# Designing a minibinder against a TonB family protein

The target is a TonB family protein from Emticicia.

Target sequence: MKKLIILALMLSTSTAFCQELKKVTDTSSPSPFTNIKEEYYVMKDAKKIKNGLYKKWVNNKLAEEGYYKDNQKDSTWIRYGVNQNVLAIGNYAKDEKTGIWKYFLPGGELEQAYDYADKKFVSVKADPSKTTYQVISGSDTTYEALSRPPTVIGGSSVYLQVIARNLRIPPGAFKRGANGRVYVRFIIDETGKASDYSVLKKGDKDLDAEAIRVVKLIEGWQPAMKGDTPVKVIHTIPISFL

Starting minibinder: MKEFKRYLFSRFELLAFVDDPESVGKEMENLLKEVDEIAEEVGLPPEDKREGVRFIYKLHEAVNGDGDDPDFFFKL

Co-folded model of the target and the binder:
């Protein structure tokens, strides 16, 4: 796969600017935990205009590669995880994602395929541990199987990044030795709007409040689907303070 | 100090789901800042603060596959 993608990118760039392109290597270390190396091409007479192949290494491991056309992301782009597994692959046109994008779990299994041109999910991996959801219709709540659970475009890593970057142990909870898993319950309506946040079971008040705060930071929920019909559901996300 | 390491490890478990190297680096930076904030607010002894910082660097080594200790994750 990498060899075919590299060849396609090279073929797409070689005809117009081969003799006028200059390779640039940039390095930076924005923190003790992050060293970045970028390689890209620019036109000799427009040194700030990226054209051609792009690669980025983070901590000496390839993290991203793709192609620029007139300083805009274009053609195939690939993002890699810390173990050089593919996290995401798809196409850009003029800096915008287009066509089918595939998003993968850390173990390499396809989690989600989303078509940005048609704005439709091609596939969403089912959670084998959760076969039914609480669906709200008027004042009634029923347990139903869904054709698509609530999700975000880009897969679970999108909201797990929000959690990872924002979660903090409250100092009071830390002093008390409070720990455990907080299950945050909320409602996702037929339009994907999230509301009515609470915890399933009250525990340490500071942990409960922090878990709710962080879950509220998650945006871009897509509604749950029963067939082709969006439905209002109760969704639950665990937050660990272990 | 055991509870603090347990908390730091729970944040590390989230990294297995993020898996993006740049995001992993950012999370480690956030953990470092959090050690400083918690130590100041709760009055953590300097030795415990230093151990928390050391633990964060060990987590970073483990994520990048650079660690010498193959059993590191079992000891958490």

All structures and binding outcomes described here were predicted by computation, not measured.

## Helices 2 and 3

The first mutant combined E to L at position 34 with Y to K at position 57: a worse predicted binder than the starting design, which remained the baseline. In helix 2, binder E34 had rested against target R168 and hydrogen-bonded to the I169 backbone, which leucine's side chain cannot do. In helix 3, binder Y57 had touched target F33. The mutant could not be placed reliably on the target, and either substitution could have been responsible.

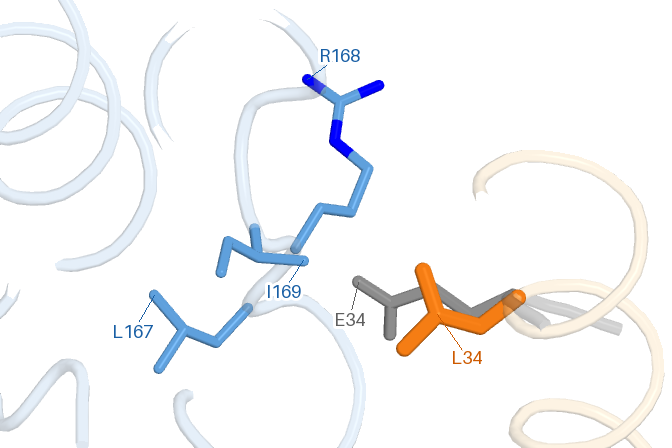
E to L at position 34 near target L167, R168 and I169, with the old side chain gray, the new one orange and target residues blue. These views use one predicted model apiece and draw its polar contacts as dashes; the text counts only contacts that most of the models share.

Following N to D at position 30, E to D at 37 and V to D at 42, the binder was expected to hold the target about as tightly as the baseline, which stayed. Positions 30 and 37 of helix 2 had little contact to lose. Binder D42 gave up valine's contact with target P171 but kept F174 and K175 and hydrogen-bonded to the G172 backbone, perhaps an even trade.

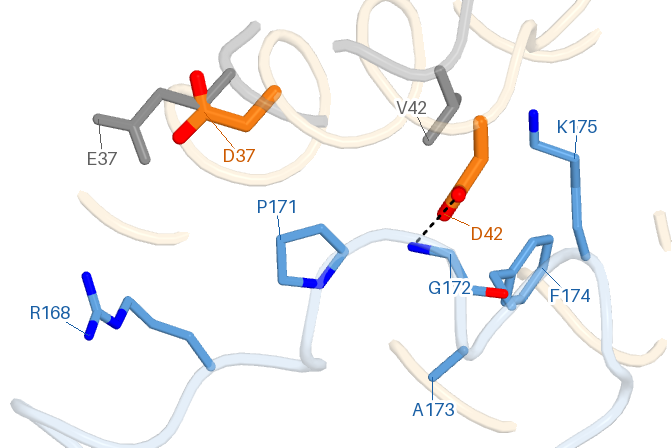
V to D at position 42 and E to D at 37, with target R168 and P171 through K175.

In the computational screen, S to Y at position 23 was predicted to weaken binding and was dropped. This small helix 2 serine had hydrogen-bonded to target R165. The mutant had no dependable modelled placement, but the tyrosine ring may have been too bulky for the site.

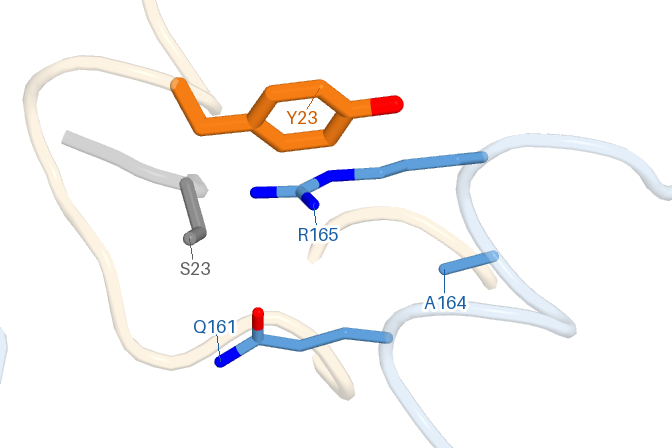
S to Y at position 23, with target Q161, A164 and R165.

## The start of helix 1

The F to L substitution at position 4 seemed to help predicted binding, and this mutant became the baseline. Both side chains lay against target F174, so an aromatic partner was apparently unnecessary. Binder E3 now reached F174 too, while binder D20 lost its salt bridge to target R79. The smaller leucine may have let the helix settle more comfortably.

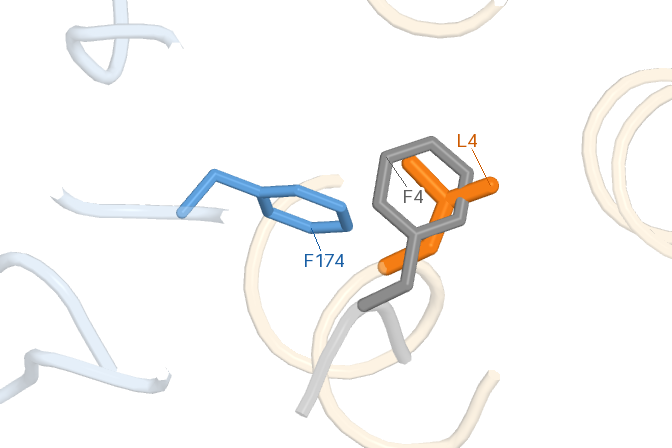
F to L at position 4, with target F174.

For binding the target, E to Q at position 3 with M to L at 28 presumably made the binder superior to the baseline, and both were kept. Binder Q3 stayed against target F174 and added a hydrogen bond to its backbone, plausibly because an amide can donate where a carboxylate cannot. In helix 2, L28 touched target F33 as methionine had, and binder D20 regained its salt bridge. Neither substitution was tested alone.

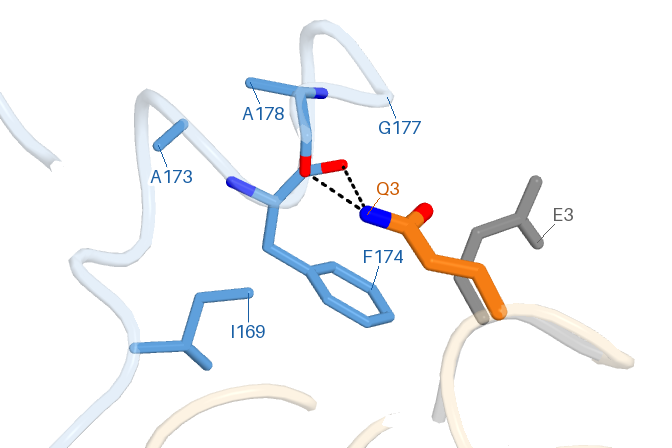
E to Q at position 3, with target I169, A173, F174, G177 and A178.

## The loop after helix 1 and the surrounding helices

Binding was next assessed for A to V at position 16, D to E at 19 and H to N at 60; this mutant was predicted to bind more strongly and replaced the baseline. Binder V16 turned a glancing contact with target V82 into hydrophobic packing. In the loop, D19 had hydrogen-bonded to target Q161, whereas the longer E19 lay against Q161 and formed a salt bridge with R165. Binder N60 still touched target F33 but lacked histidine's bond to its backbone. The gains presumably outweighed the losses, which included hydrogen bonds from binder S23 and E34.

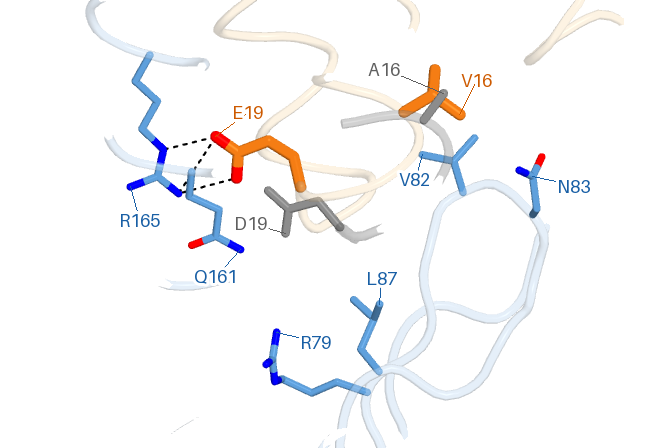
D to E at position 19 and A to V at 16, with target R79, V82, N83, L87, Q161 and R165.

S to N at position 10, V to T at 18 and E to W at 34: a worse predicted binder, so the baseline stayed. Binder N10 gained a hydrogen bond to the target S240 backbone. However, the more polar T18 only grazed target L160 and Q161, where valine had packed, and W34 exchanged a salt bridge with target R168 for contact with I169 and F174. Either loss could have mattered.

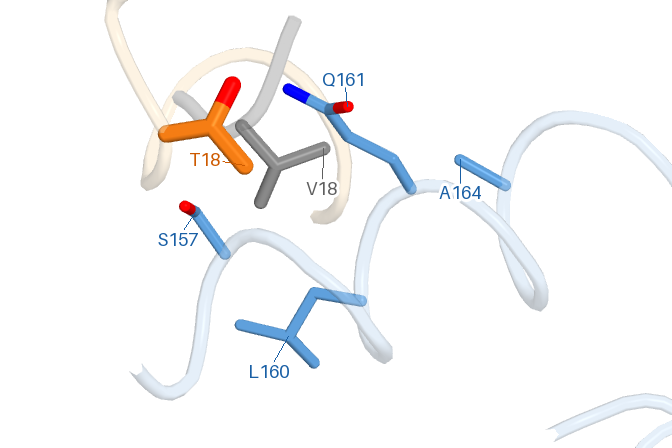
V to T at position 18, with target S157, L160, Q161 and A164.

Following Y to Q at position 7, F to A at 17, G to A at 25 and V to A at 63, the binder was expected to hold the target more tightly, and all four were carried forward. Binder Q7 still touched target I169, though without tyrosine's bond to its backbone. Binder A17 largely withdrew from target P106, and A63 from V82. Meanwhile, binder A25 added packing on target F33, and binder R11 on A164 and L167. Trimming large side chains may have improved the fit, and alanine favors a helix more than glycine does, but no single substitution could be credited.

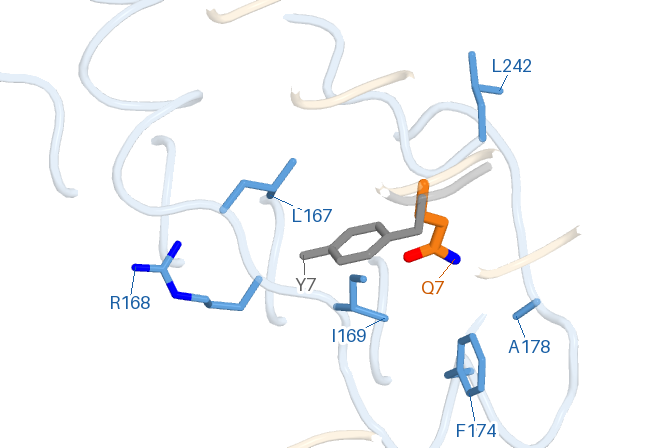
Y to Q at position 7, with target L167, R168, I169, F174, A178 and L242.

In the screen, V to T at position 18 with E to W at 34 was predicted to weaken binding greatly, and the pair was discarded. Binder T18 kept its backbone hydrogen bond to target Q161 but no longer packed against that residue. Binder W34 still lay on target R168 and I169, without the bond to the I169 backbone that glutamate made in this baseline. Binder R11 also lost its packing, suggesting a disturbance reaching across the interface.

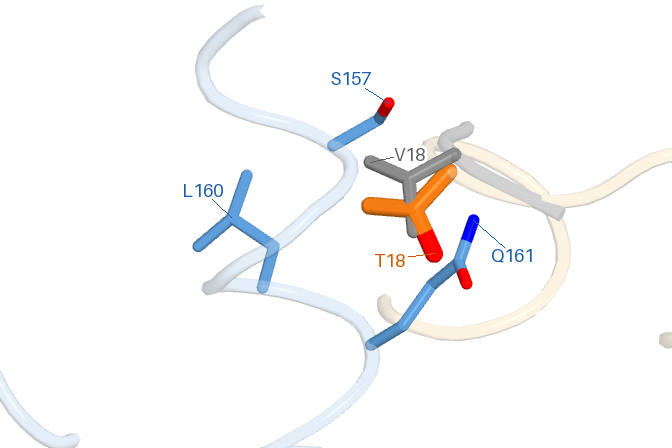
V to T at position 18, with target S157, L160 and Q161.

## Facing target residues 164 to 179

The R to L substitution at position 11 seemed to hurt predicted binding badly and was not kept. From helix 1, arginine had laid its long chain against target A164 and L167 and hydrogen-bonded to the L167 backbone. Leucine touched L167 and I169 but could supply no such bond, and binder L14, V16 and V18 each lost an interaction. The site probably needed both reach and a hydrogen-bond donor.

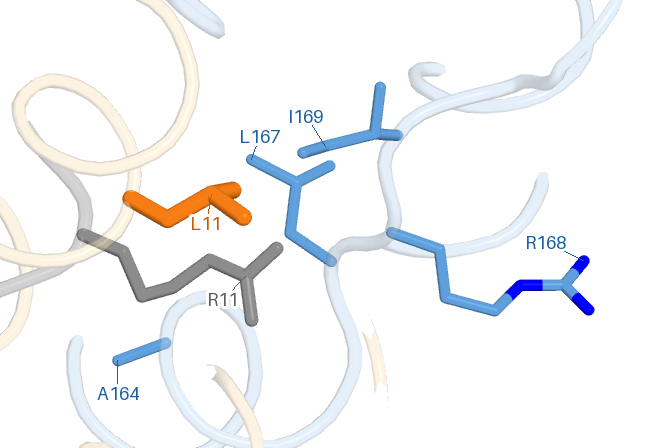
R to L at position 11, with target A164, L167, R168 and I169.

For binding the target, E to W at position 34 alone presumably made the binder far inferior to the baseline, which stayed. Tryptophan touched target I169 but lost both R168 and the backbone hydrogen bond. Binder R11 lost its packing on target L167, and binder I38 on I169. This substitution was therefore sufficient for a large predicted loss, probably because a bulky, uncharged ring suited the spot beside positively charged R168 less well than glutamate.

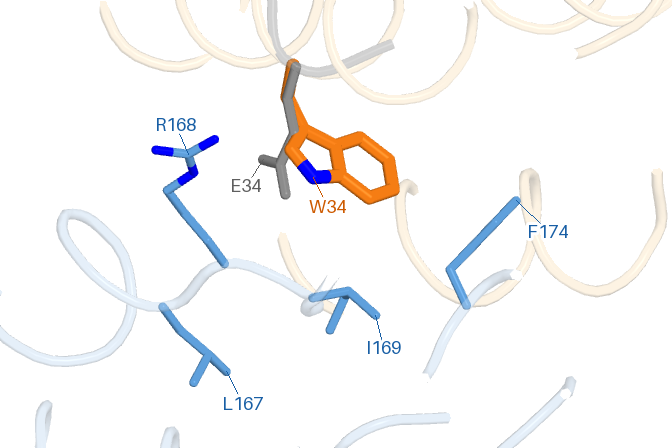
E to W at position 34, with target L167, R168, I169 and F174.

Binding was assessed for Q to E at position 3, A to V at 25, I to H at 38 and E to D at 41; this mutant was predicted to bind far less strongly and was set aside. Binder E3 lost the hydrogen bond to the target F174 backbone, consistent with the need for a donor. In helix 2, V25 shifted from target F33 to T34, and the more polar H38 lost target P171, which D41 still touched. The cost could not be divided among them.

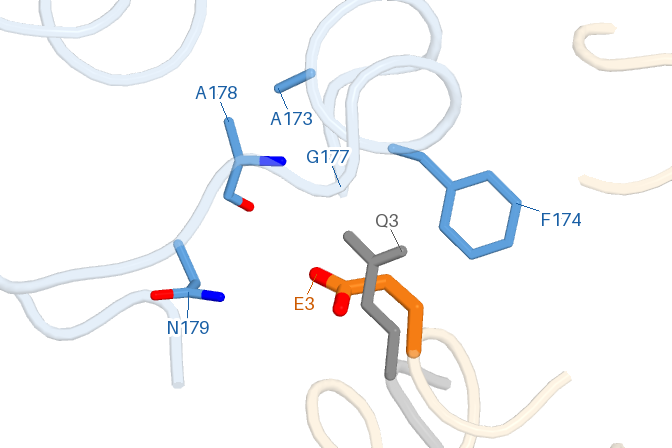
Q to E at position 3, with target A173, F174, G177, A178 and N179.

V to T at position 18, E to W at 34 and I to L at 38: a much worse predicted binder, leaving the baseline in place. Binder T18 again lost packing on target Q161, and W34 the bond to the I169 backbone. Binder I38 had spanned target I169, P171 and F174, but leucine reached only F174. Shape may have mattered at position 38, although W34 alone could account for the outcome.

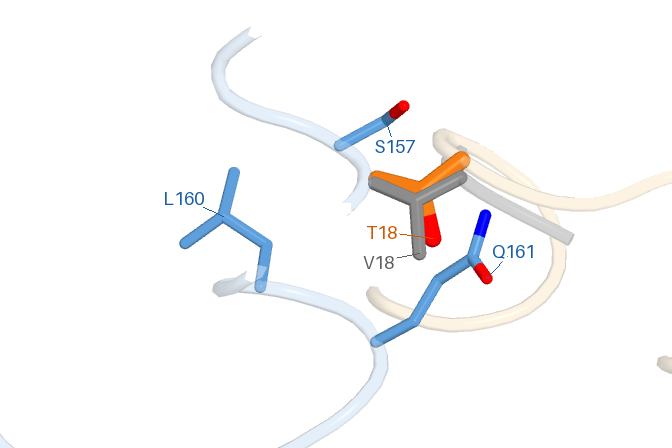
V to T at position 18, with target S157, L160 and Q161.

Following L to I at position 14, K to E at 26 and E to W at 34, the binder was expected to hold the target less tightly, and the mutant was dropped. In helix 1, I14 kept target L160 and A164 but lost I163. Position 26 made no lasting contact either way, and W34 again lacked the bond to the I169 backbone. A new salt bridge from binder E27 to target R168 may have softened the loss relative to W34 alone.

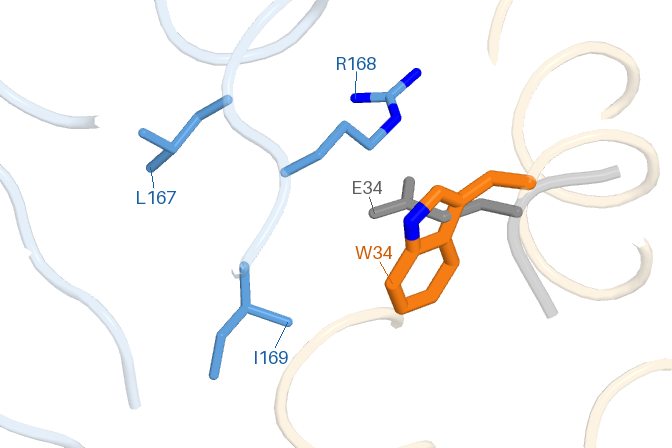
E to W at position 34, with target L167, R168 and I169.

## Along the length of helices 1 and 2

In the screen, S to N at position 10 with L to M at 44 was predicted to leave binding about unchanged, so the baseline was retained. Binder S10 had only brushed target S240 and L242, whereas N10 packed against S240 and hydrogen-bonded to its backbone. In the loop after helix 2, M44 touched target F174 as leucine had. An added hydrogen bond thus brought no evident benefit, possibly because it merely replaced one to water.

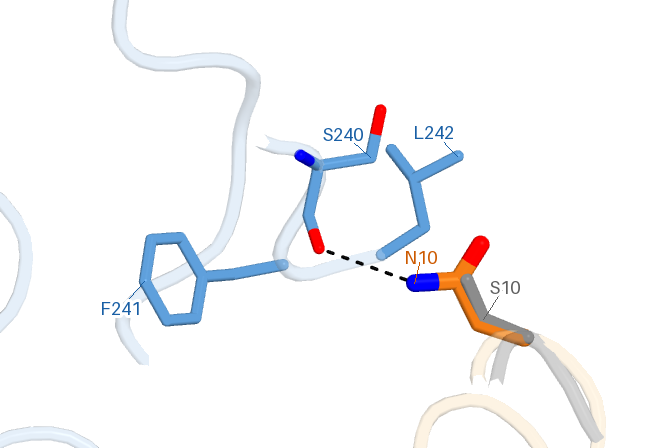
S to N at position 10, with target S240, F241 and L242.

Combining E to Q at position 29, I to F at 38, E to F at 41 and I to F at 56 seemed to hurt predicted binding severely, and none was kept. Binder E29 had hydrogen-bonded to target S31 and the F33 backbone, and binder I56 had touched F33. Binder I38 and E41 had both met target P171. No reliable complex emerged, so crowding by the three new rings was only a plausible explanation.

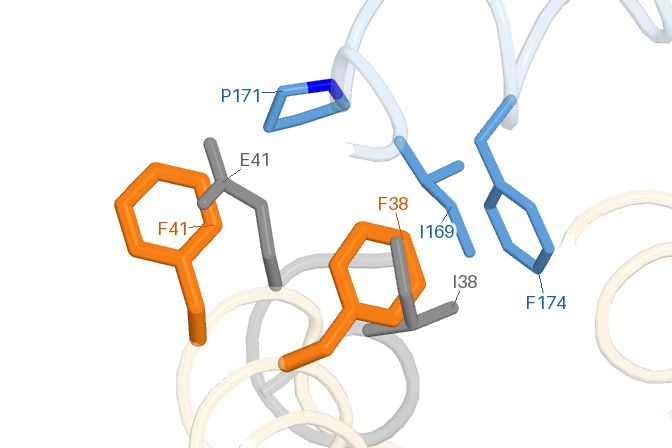
I to F at position 38 and E to F at 41, with target I169, P171 and F174.

For binding the target, V to T at position 18, E to W at 34 and F to K at 74 presumably made the binder far inferior to the baseline, which stayed. Position 74, in helix 4, had no stable target contact before or after. Binder T18 lost target S157 and the backbone bond to Q161, while W34 again lacked the bond to I169. Since T18 had never appeared without W34, its own cost was unknown.

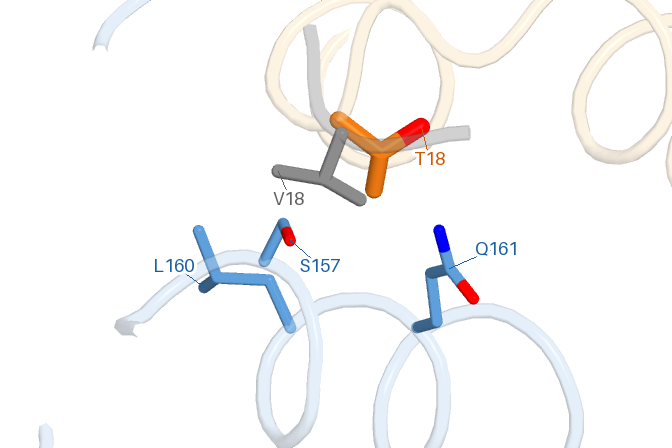
V to T at position 18, with target S157, L160 and Q161.

Binding was assessed for L to V at position 4, E to D at 19 and E to D at 41; this mutant was predicted to bind far less strongly and was discarded. Binder V4 and D41 still touched target F174 and P171, respectively. The shorter binder D19 lost target Q161 and the R165 salt bridge, instead bonding to V82 and N85 and lying against L87 and P106. Binder R11 and L15 lost target A164, and binder V16 lost V82. This suggested a shifted fit, though no substitution was isolated.

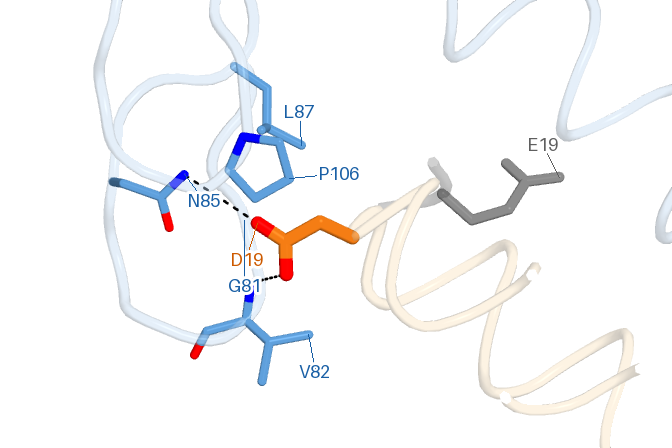
E to D at position 19, with the old binder laid onto the new pose beside target G81, V82, N85, L87 and P106.

## The interface as a whole

The best design was the eighth mutant, with a confidently modelled interface and far stronger predicted binding than the start. It carried Q3, L4, Q7, V16, A17, E19, A25, L28, N60 and A63.

Final sequence: MKQLKRQLFSRFELLVAVEDPESVAKELENLLKEVDEIAEEVGLPPEDKREGVRFIYKLNEAANGDGDDPDFFFKL

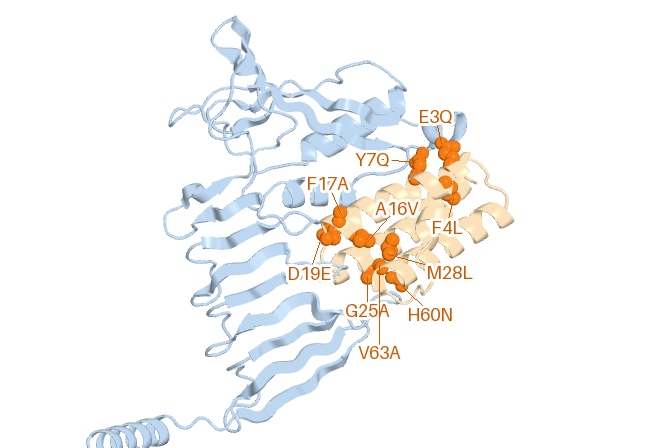
The whole final complex, with the target pale blue, the binder pale orange and side chains that differ from the start as orange spheres.

The predictions favored moderately sized hydrophobic side chains on the target's nonpolar patches. Binder L4 and I38 met target F174, binder L14 and V18 lay against the helix around target L160, and binder V16 and P21 met target V82. Binder A25, L28, L32, I56 and Y57 surrounded target F33.

Between these patches, the predictions favored long polar side chains. The clearest cases, each tested alone, were binder R11, which bonded to the target L167 backbone, and binder E34, which lay beside target R168 and bonded to the I169 backbone. Support for a donor at position 3, facing the target F174 backbone, and for glutamate at 19, reaching target R165, came only from combined substitutions.

The predictions argued against leucine at position 11, tryptophan at 34 and tyrosine at 23, and preferred leucine to phenylalanine at 4. Less certainly, they disfavored replacing I38 or shortening E19. Overall, they favored a close fit that preserved the bonds to the target's backbone over added bulk.